Q: The target is [ribosomal protein bS18]-alanine N-acetyltransferase: MKTKADLEISDATADDLDAIHTLEVSCFPAPWRRDFFESELQGDSRLHLVARRDGSVVAYVFAMWFFDEMHVNKIAVAESERRKGIADALMDRCLEFARTNGISTVSLEVRQSNSGAQAFYEHLDFEPTYIRPRYYPDGEAAVVMVRHLPW

The starting design is a 64-residue minibinder: MTKEERLAELYKKMAELFVIFKDFNQKYAAGIFEEEDLDEAIDYMKEKSKEFDKLVKEYKKLAQ

A model of the two together, with the target as the first chain:
Amino acid sequence: MKTKADLEISDATADDLDAIHTLEVSCFPAPWRRDFFESELQGDSRLHLVARRDGSVVAYVFAMWFFDEMHVNKIAVAESERRKGIADALMDRCLEFARTNGISTVSLEVRQSNSGAQAFYEHLDFEPTYIRPRYYPDGEAAVVMVRHLPW
Amino acid sequence: MTKEERLAELYKKMAELFVIFKDFNQKYAAGIFEEEDLDEAIDYMKEKSKEFDKLVKEYKKLAQ
Repeated sequence: MKTKADLEISDATADDLDAIHTLEVSCFPAPWRRDFFESELQGDSRLHLVARRDGSVVAYVFAMWFFDEMHVNKIAVAESERRKGIADALMDRCLEFARTNGISTVSLEVRQSNSGAQAFYEHLDFEPTYIRPRYYPDGEAAVVMVRHLPW
Repeated sequence: MTKEERLAELYKKMAELFVIFKDFNQKYAAGIFEEEDLDEAIDYMKEKSKEFDKLVKEYKKLAQ
């Protein structure tokens, strides 16, 4: 029987904070501080997931929700693990959570120039709704993308 | 203030905080905050997060 290293997705815990922060620093020019991640882990109405490969955190998603609305605040995948369906798996878990918890809309922002990410979210039935002009420090706009879930 | 009026007030406060969280998280990710202001902004948001959690608990208790 062939043994495979599988992707394991679970709730983020305090034990994951160092690994999450390391990925955050590697992925973003303005990383969240470790103590902000720690504060978010203690919050109610949150969904925080990590993806592990061979016991190592390779991706995470931090989302928050309120009544029928969810917002994905952060999603990151280690550079060496990109294009392996990990972001898809994390987003599927967010959408499954949304369906089971009565959430009817999920929203996020992407850079207007990031056509790859926009295509990825469109594959997940997110639709662009409006533009936030000059949102990023370099003057680039953000596209707000929303997925509506049927009830 | 009636029960219904209090529930509406709590919902409005929580909704306002949710908008603040979305705006902060996106601005933070975008690197818009000046470095000298970031510590205060983070502390403010941690305080607001605790306020949000308290409001959620109060809403759930009153709505029963």

How does it sit on the target?

A: All structures and binding changes here are computed predictions, not measurements. The binder lays two helices against the target. On the first, Y11, M14, A15, F18 and F21 cover the target's hydrophobic stretch from M64 to F67, while Q26 reaches its H71 and E109. The second helix runs past target R33, F36 and D44.

Q: Binder F18 rests on target M64, W65, F66 and E69, while K46 forms a salt bridge with target D35 and touches S39. How do F to Y at position 18 and K to A at position 46 change binding?

A: They leave predicted binding as is. Y18 keeps the hydrophobic contacts but leaves E69, and A46 only grazes target F36. A new salt bridge from binder D43 to target R33 may offset the losses.

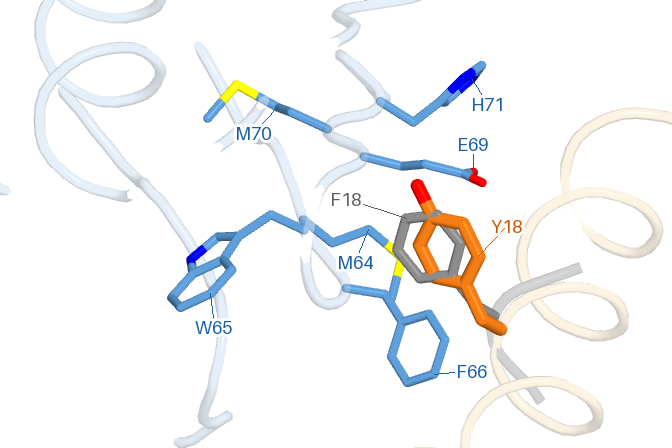
F to Y at position 18 near target M64 and F66, with the old side chain gray, the new one orange and target residues blue. These views use one predicted model apiece and draw its polar contacts as dashes; only those that persist from model to model count as bonds in the text.

Q: Binder K60 has no lasting contact. Would K to R at position 60 make the complex more or less stable?

A: About equally stable, as modelled. R60 merely brushes target D44, S45 and W65, probably too lightly to matter.

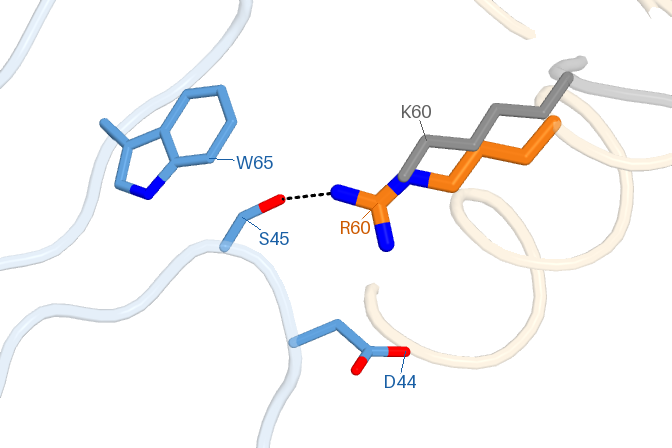
K to R at position 60, with target D44, S45 and W65.

Q: Binder Y28 touches target W32 and F36 and hydrogen-bonds to the R33 backbone. Does Y to F at position 28 tighten the hold?

A: Seemingly not; the predicted grip stays similar. F28 keeps only W32, suggesting the hydroxyl's bond is dispensable.

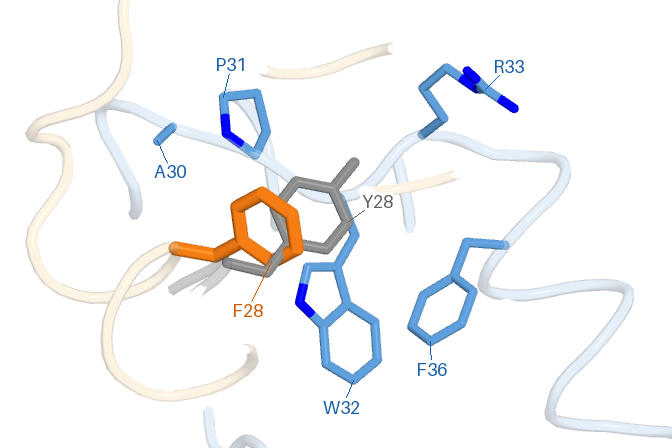
Y to F at position 28, with target W32, R33 and F36.

Q: Binder F24 leans on target F36. Should we expect F to R at position 24 to help?

A: No, expect no meaningful change. R24 finds no stable partner, so the ring's contact may contribute little here.

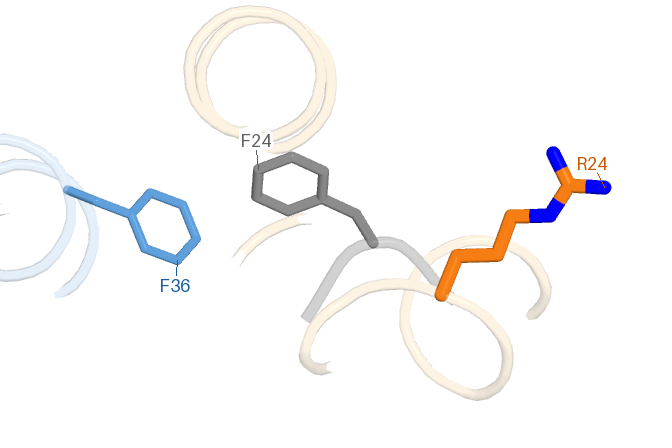
F to R at position 24, with target F36.

Q: Binder I42 lies against target R33 and F36, and K46 pairs with target D35. With I to M at position 42 and K to I at position 46, is binding stronger or weaker?

A: Stronger, in the prediction, making this the best design so far. M42 keeps the same partners, while I46 nestles against target D35, F36 and S39. Extra nonpolar cover around F36 may help, though neither substitution is isolated.

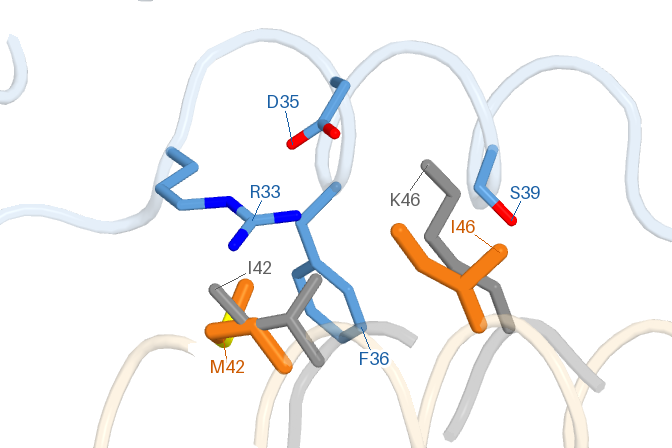
I to M at position 42 and K to I at position 46, with target R33, D35, F36 and S39.

Q: In that design, binder Y28 touches just target W32. What does Y to Q at position 28 do?

A: Predicted binding stays about the same. Q28 sits against W32 and hydrogen-bonds to it and to the target's A30 backbone, perhaps making up for the ring.

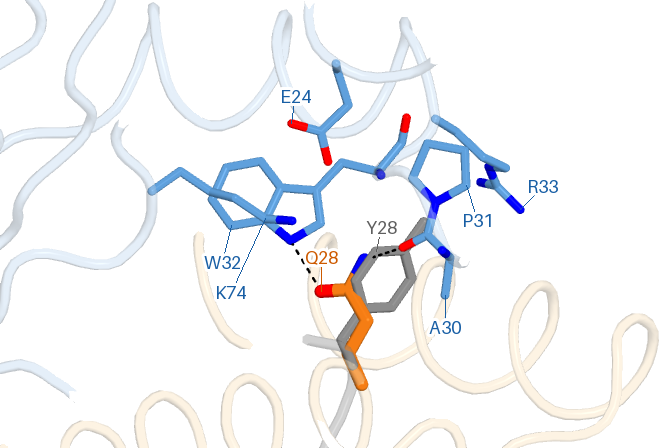
Y to Q at position 28, with target A30 and W32.

Q: Binder I46 covers target D35, F36 and S39. Would I to R at position 46 make the complex more or less stable?

A: Less stable, as modelled, so I46 stays. The arginine forms a salt bridge with D35, but loses F36 and nears the target's positive R33. Lost packing and repulsion plausibly outweigh the bridge.

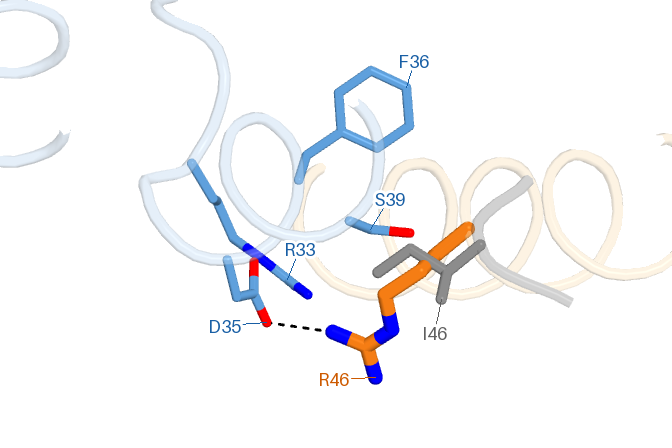
I to R at position 46, with target R33, D35 and F36.

Q: Binder Q26 now rests on target E109 and Y135. Does the variant with Q to T at position 26 hold on more tightly?

A: Seemingly yes, by a large predicted margin, and it becomes the best design so far. T26 hydrogen-bonds to E109 and touches target R132, while binder N25 gains a hydrogen bond to target H71. The shorter side chain may let this stretch settle in.

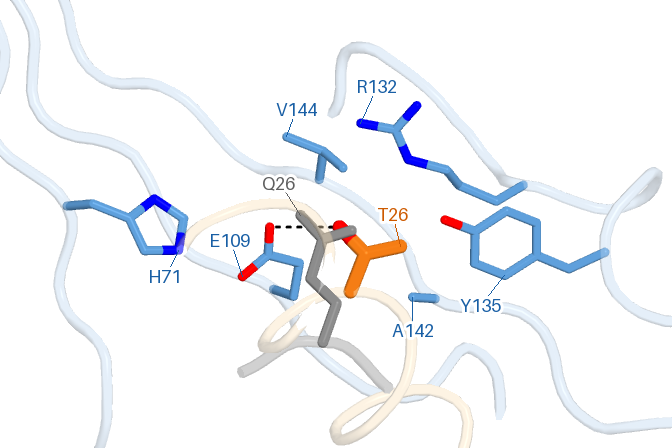
Q to T at position 26, with target H71, E109 and R132.

Q: Binder Y11 touches target F66 and F67, M14 touches F66, and F18 spans M64 to F66 and E69. Should we expect improvement from Y to F at position 11, M to L at position 14 and F to Y at position 18?

A: No, expect a steep decline. All three keep their partners, and Y18 adds hydrogen bonds to the target backbone at E69 and H71. However, binder N25 loses H71 and T26 loses its packing against target R132. This variant alone cannot assign the blame.

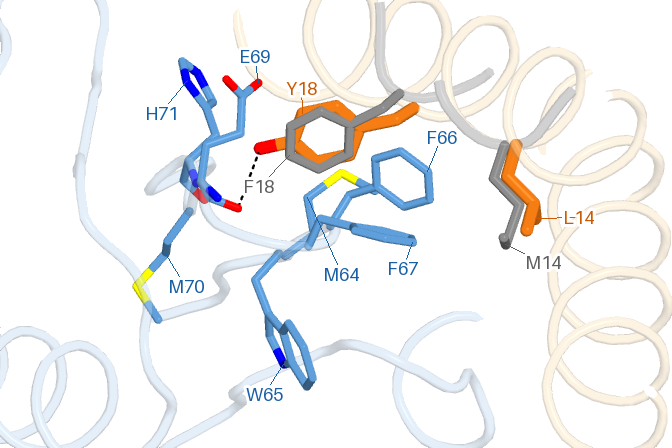
F to Y at position 18 and M to L at position 14, with target F66, E69 and H71.

Q: Starting from those same F18 contacts, is F to Y at position 18 alone stronger or weaker than the best design so far?

A: Far weaker, by prediction, so F18 stays. Y18 again bonds to the target's H71 backbone, and the same binder N25 and T26 contacts vanish. The hydroxyl suffices to do harm here, perhaps by shifting the helix as it bonds.

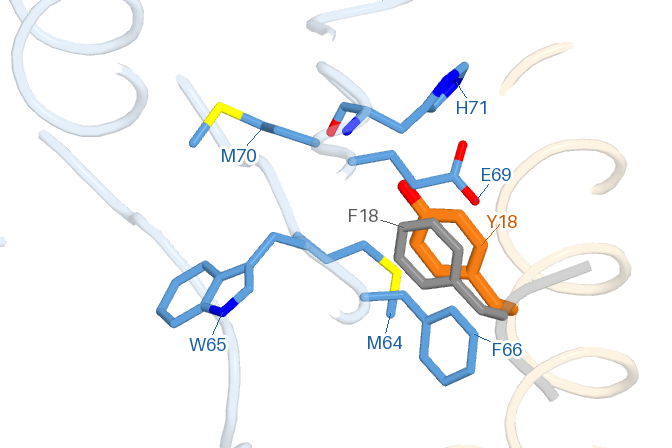
F to Y at position 18, with target M64, F66 and H71.

Q: Binder A29 touches target E109, and V56 touches target D44. Binder D53 meets target G43, bonds to the D44 backbone and pairs with R46. How do A to H at position 29, D to N at position 53 and V to A at position 56 change binding?

A: They boost predicted binding, and all three carry forward. H29 keeps E109, bonds to the target's N73 backbone and uses its own backbone to bond to target R111. N53 loses only the salt bridge, and A56 still touches D44. The added bonds or less negative charge near D44 could explain the gain.

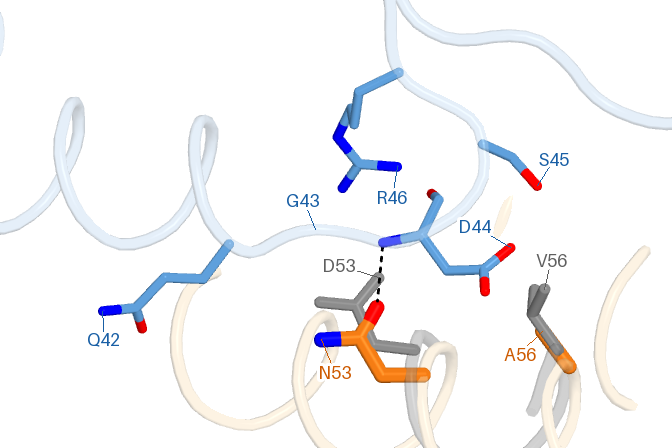
D to N at position 53 and V to A at position 56, with target G43, D44 and R46.

Q: Binder Y11 lies on target F66 and F67, and F21 on target M64. Would Y to I at position 11 and F to L at position 21 make the complex more or less stable?

A: Much less stable, as modelled. I11 only skims F66 and loses F67, while L21 keeps M64. Reduced aromatic packing is a likely cause, though either substitution could be responsible.

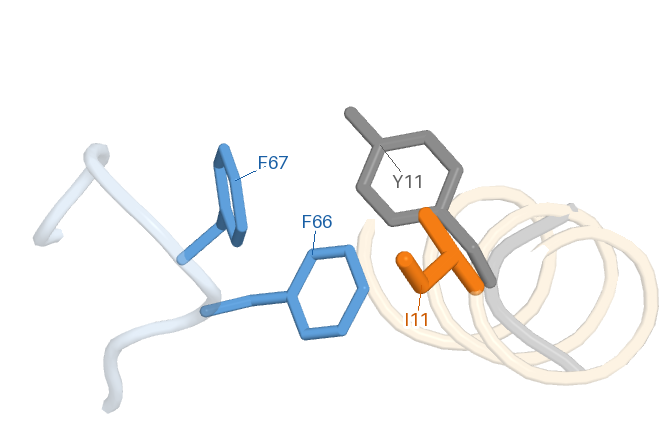
Y to I at position 11, with target F66 and F67.

Q: Binder F18 sits on target M64 to F66 and E69, F24 touches target F36, and S49 bonds to target R46. Do F to M at position 18, F to Y at position 24 and S to V at position 49 tighten the hold?

A: Seemingly not; the predicted grip loosens sharply. M18 loses W65 and E69, Y24 has no settled contact, and V49 lacks the hydroxyl that bonded to R46. Any of these losses may contribute.

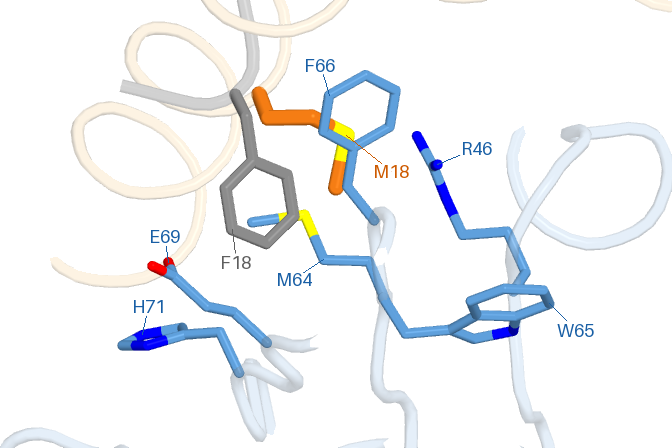
F to M at position 18, with target M64, W65, F66 and E69.

Q: Binder M45 touches target F36, and F52 touches target D44 and F66. Should M to Q at position 45 and F to Y at position 52 improve things?

A: No, expect little change. Both keep their partners, which may explain the tolerance, although binder S49 loses its bond to target R46.

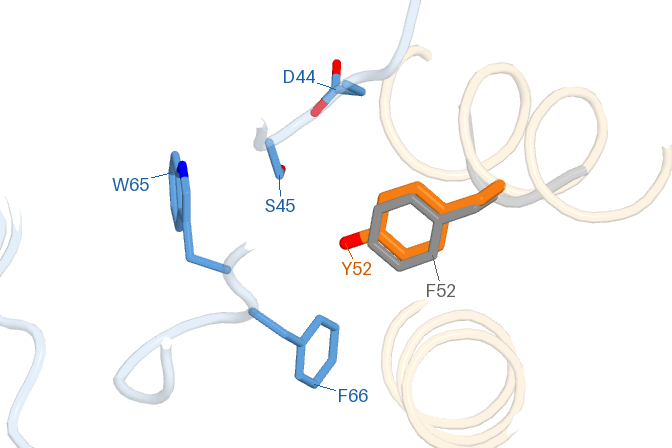
F to Y at position 52, with target D44 and F66.

Q: Binder A15 sits against target F66. Is A to K at position 15 stronger or weaker?

A: Neither; it is predicted to be about on par. K15 keeps F66 and adds a salt bridge to target E69, possibly offset by the loss of binder T26's backbone bond to target E109.

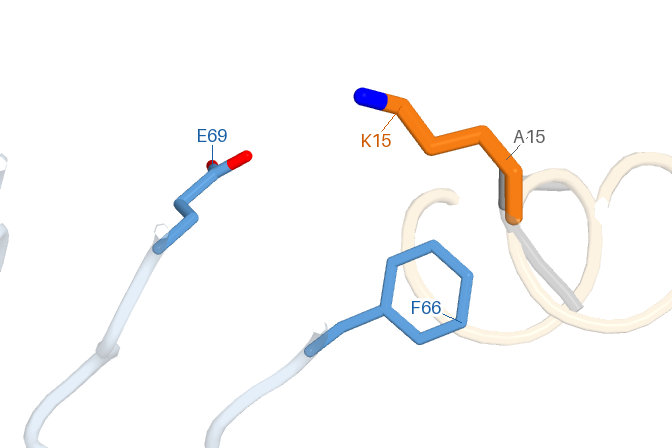
A to K at position 15, with target F66 and E69.

Q: Binder A15 touches target F66, and T26 now bonds to target E109 and R132. What do A to V at position 15 and T to Q at position 26 do?

A: They leave predicted binding much as it is. V15 keeps F66, and Q26 touches E109 and R132 without the hydrogen bonds. The contacts don't explain why giving up threonine now costs so little.

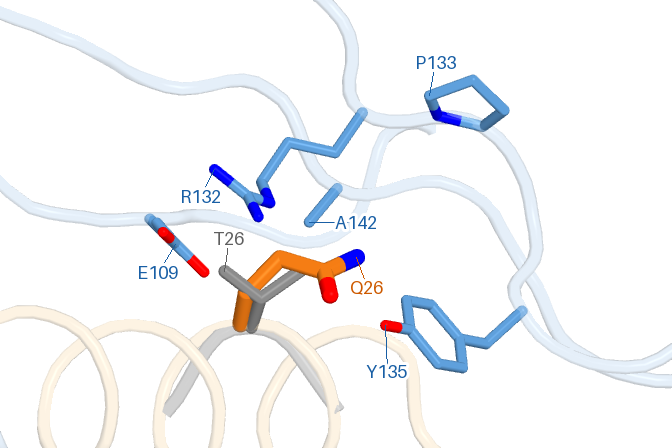
T to Q at position 26, with target E109 and R132.

Q: Binder F18 still contacts target M64 to F66 and E69. In this background, would F to Y at position 18 make the complex more or less stable?

A: About equally stable, as modelled, so F18 remains. Y18 keeps those partners without bonding to the target's H71 backbone, though binder K22 loses touch with H71. Tyrosine's earlier harm may depend on a pose in which that backbone bond forms.

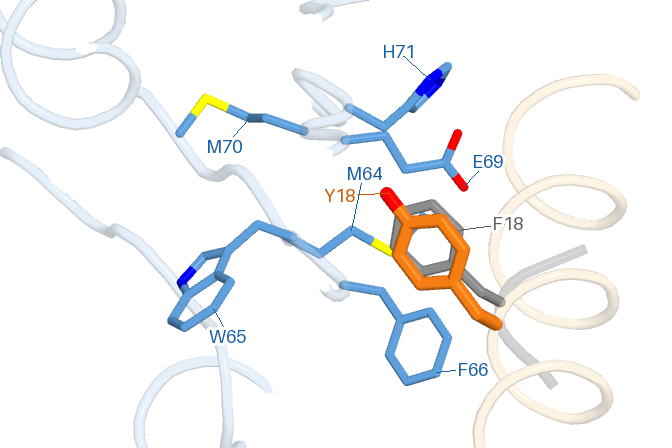
F to Y at position 18, with target M64, E69 and H71.

Q: Which design is best overall?

A: The one carrying T26, H29, M42, I46, N53 and A56, predicted to bind far better than the start, with a confidently modelled interface: MTKEERLAELYKKMAELFVIFKDFNTKYHAGIFEEEDLDEAMDYMIEKSKEFNKLAKEYKKLAQ

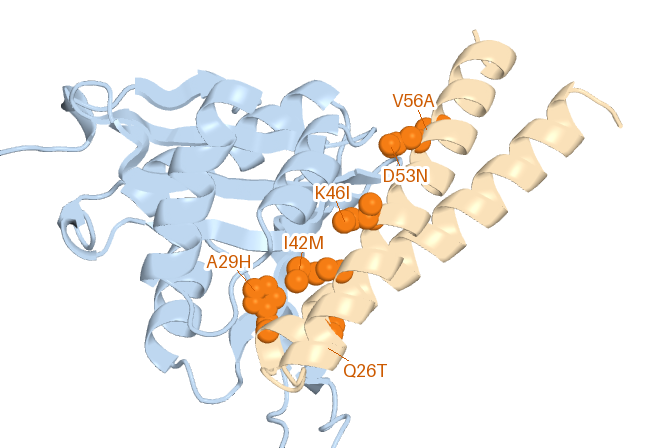
The final complex, with the target pale blue, the binder pale orange and side chains that differ from the start as orange spheres.

Q: What does this target want from a binder?

A: The predictions favor keeping aromatic residues at binder positions 11, 18 and 21, over target M64 to F67. Variants that include aliphatic replacements there fare far worse. Phenylalanine is the safer choice at 18, since tyrosine ranges from neutral to very costly depending on the background.

Around target F36, they favor the nonpolar pair M42 and I46, and disfavor arginine at 46, close to target R33. Near target E109 and R132, they favor a small hydrogen-bonding threonine at binder position 26, although glutamine is tolerated later alongside V15. Binder H29, N53 and A56 are favored as a group.

Binder positions 15, 24, 28, 45, 52 and 60 each accept some change with little predicted effect. An added salt bridge or hydrogen bond is not enough by itself: the predictions favor weighing it against the neighboring contacts it displaces.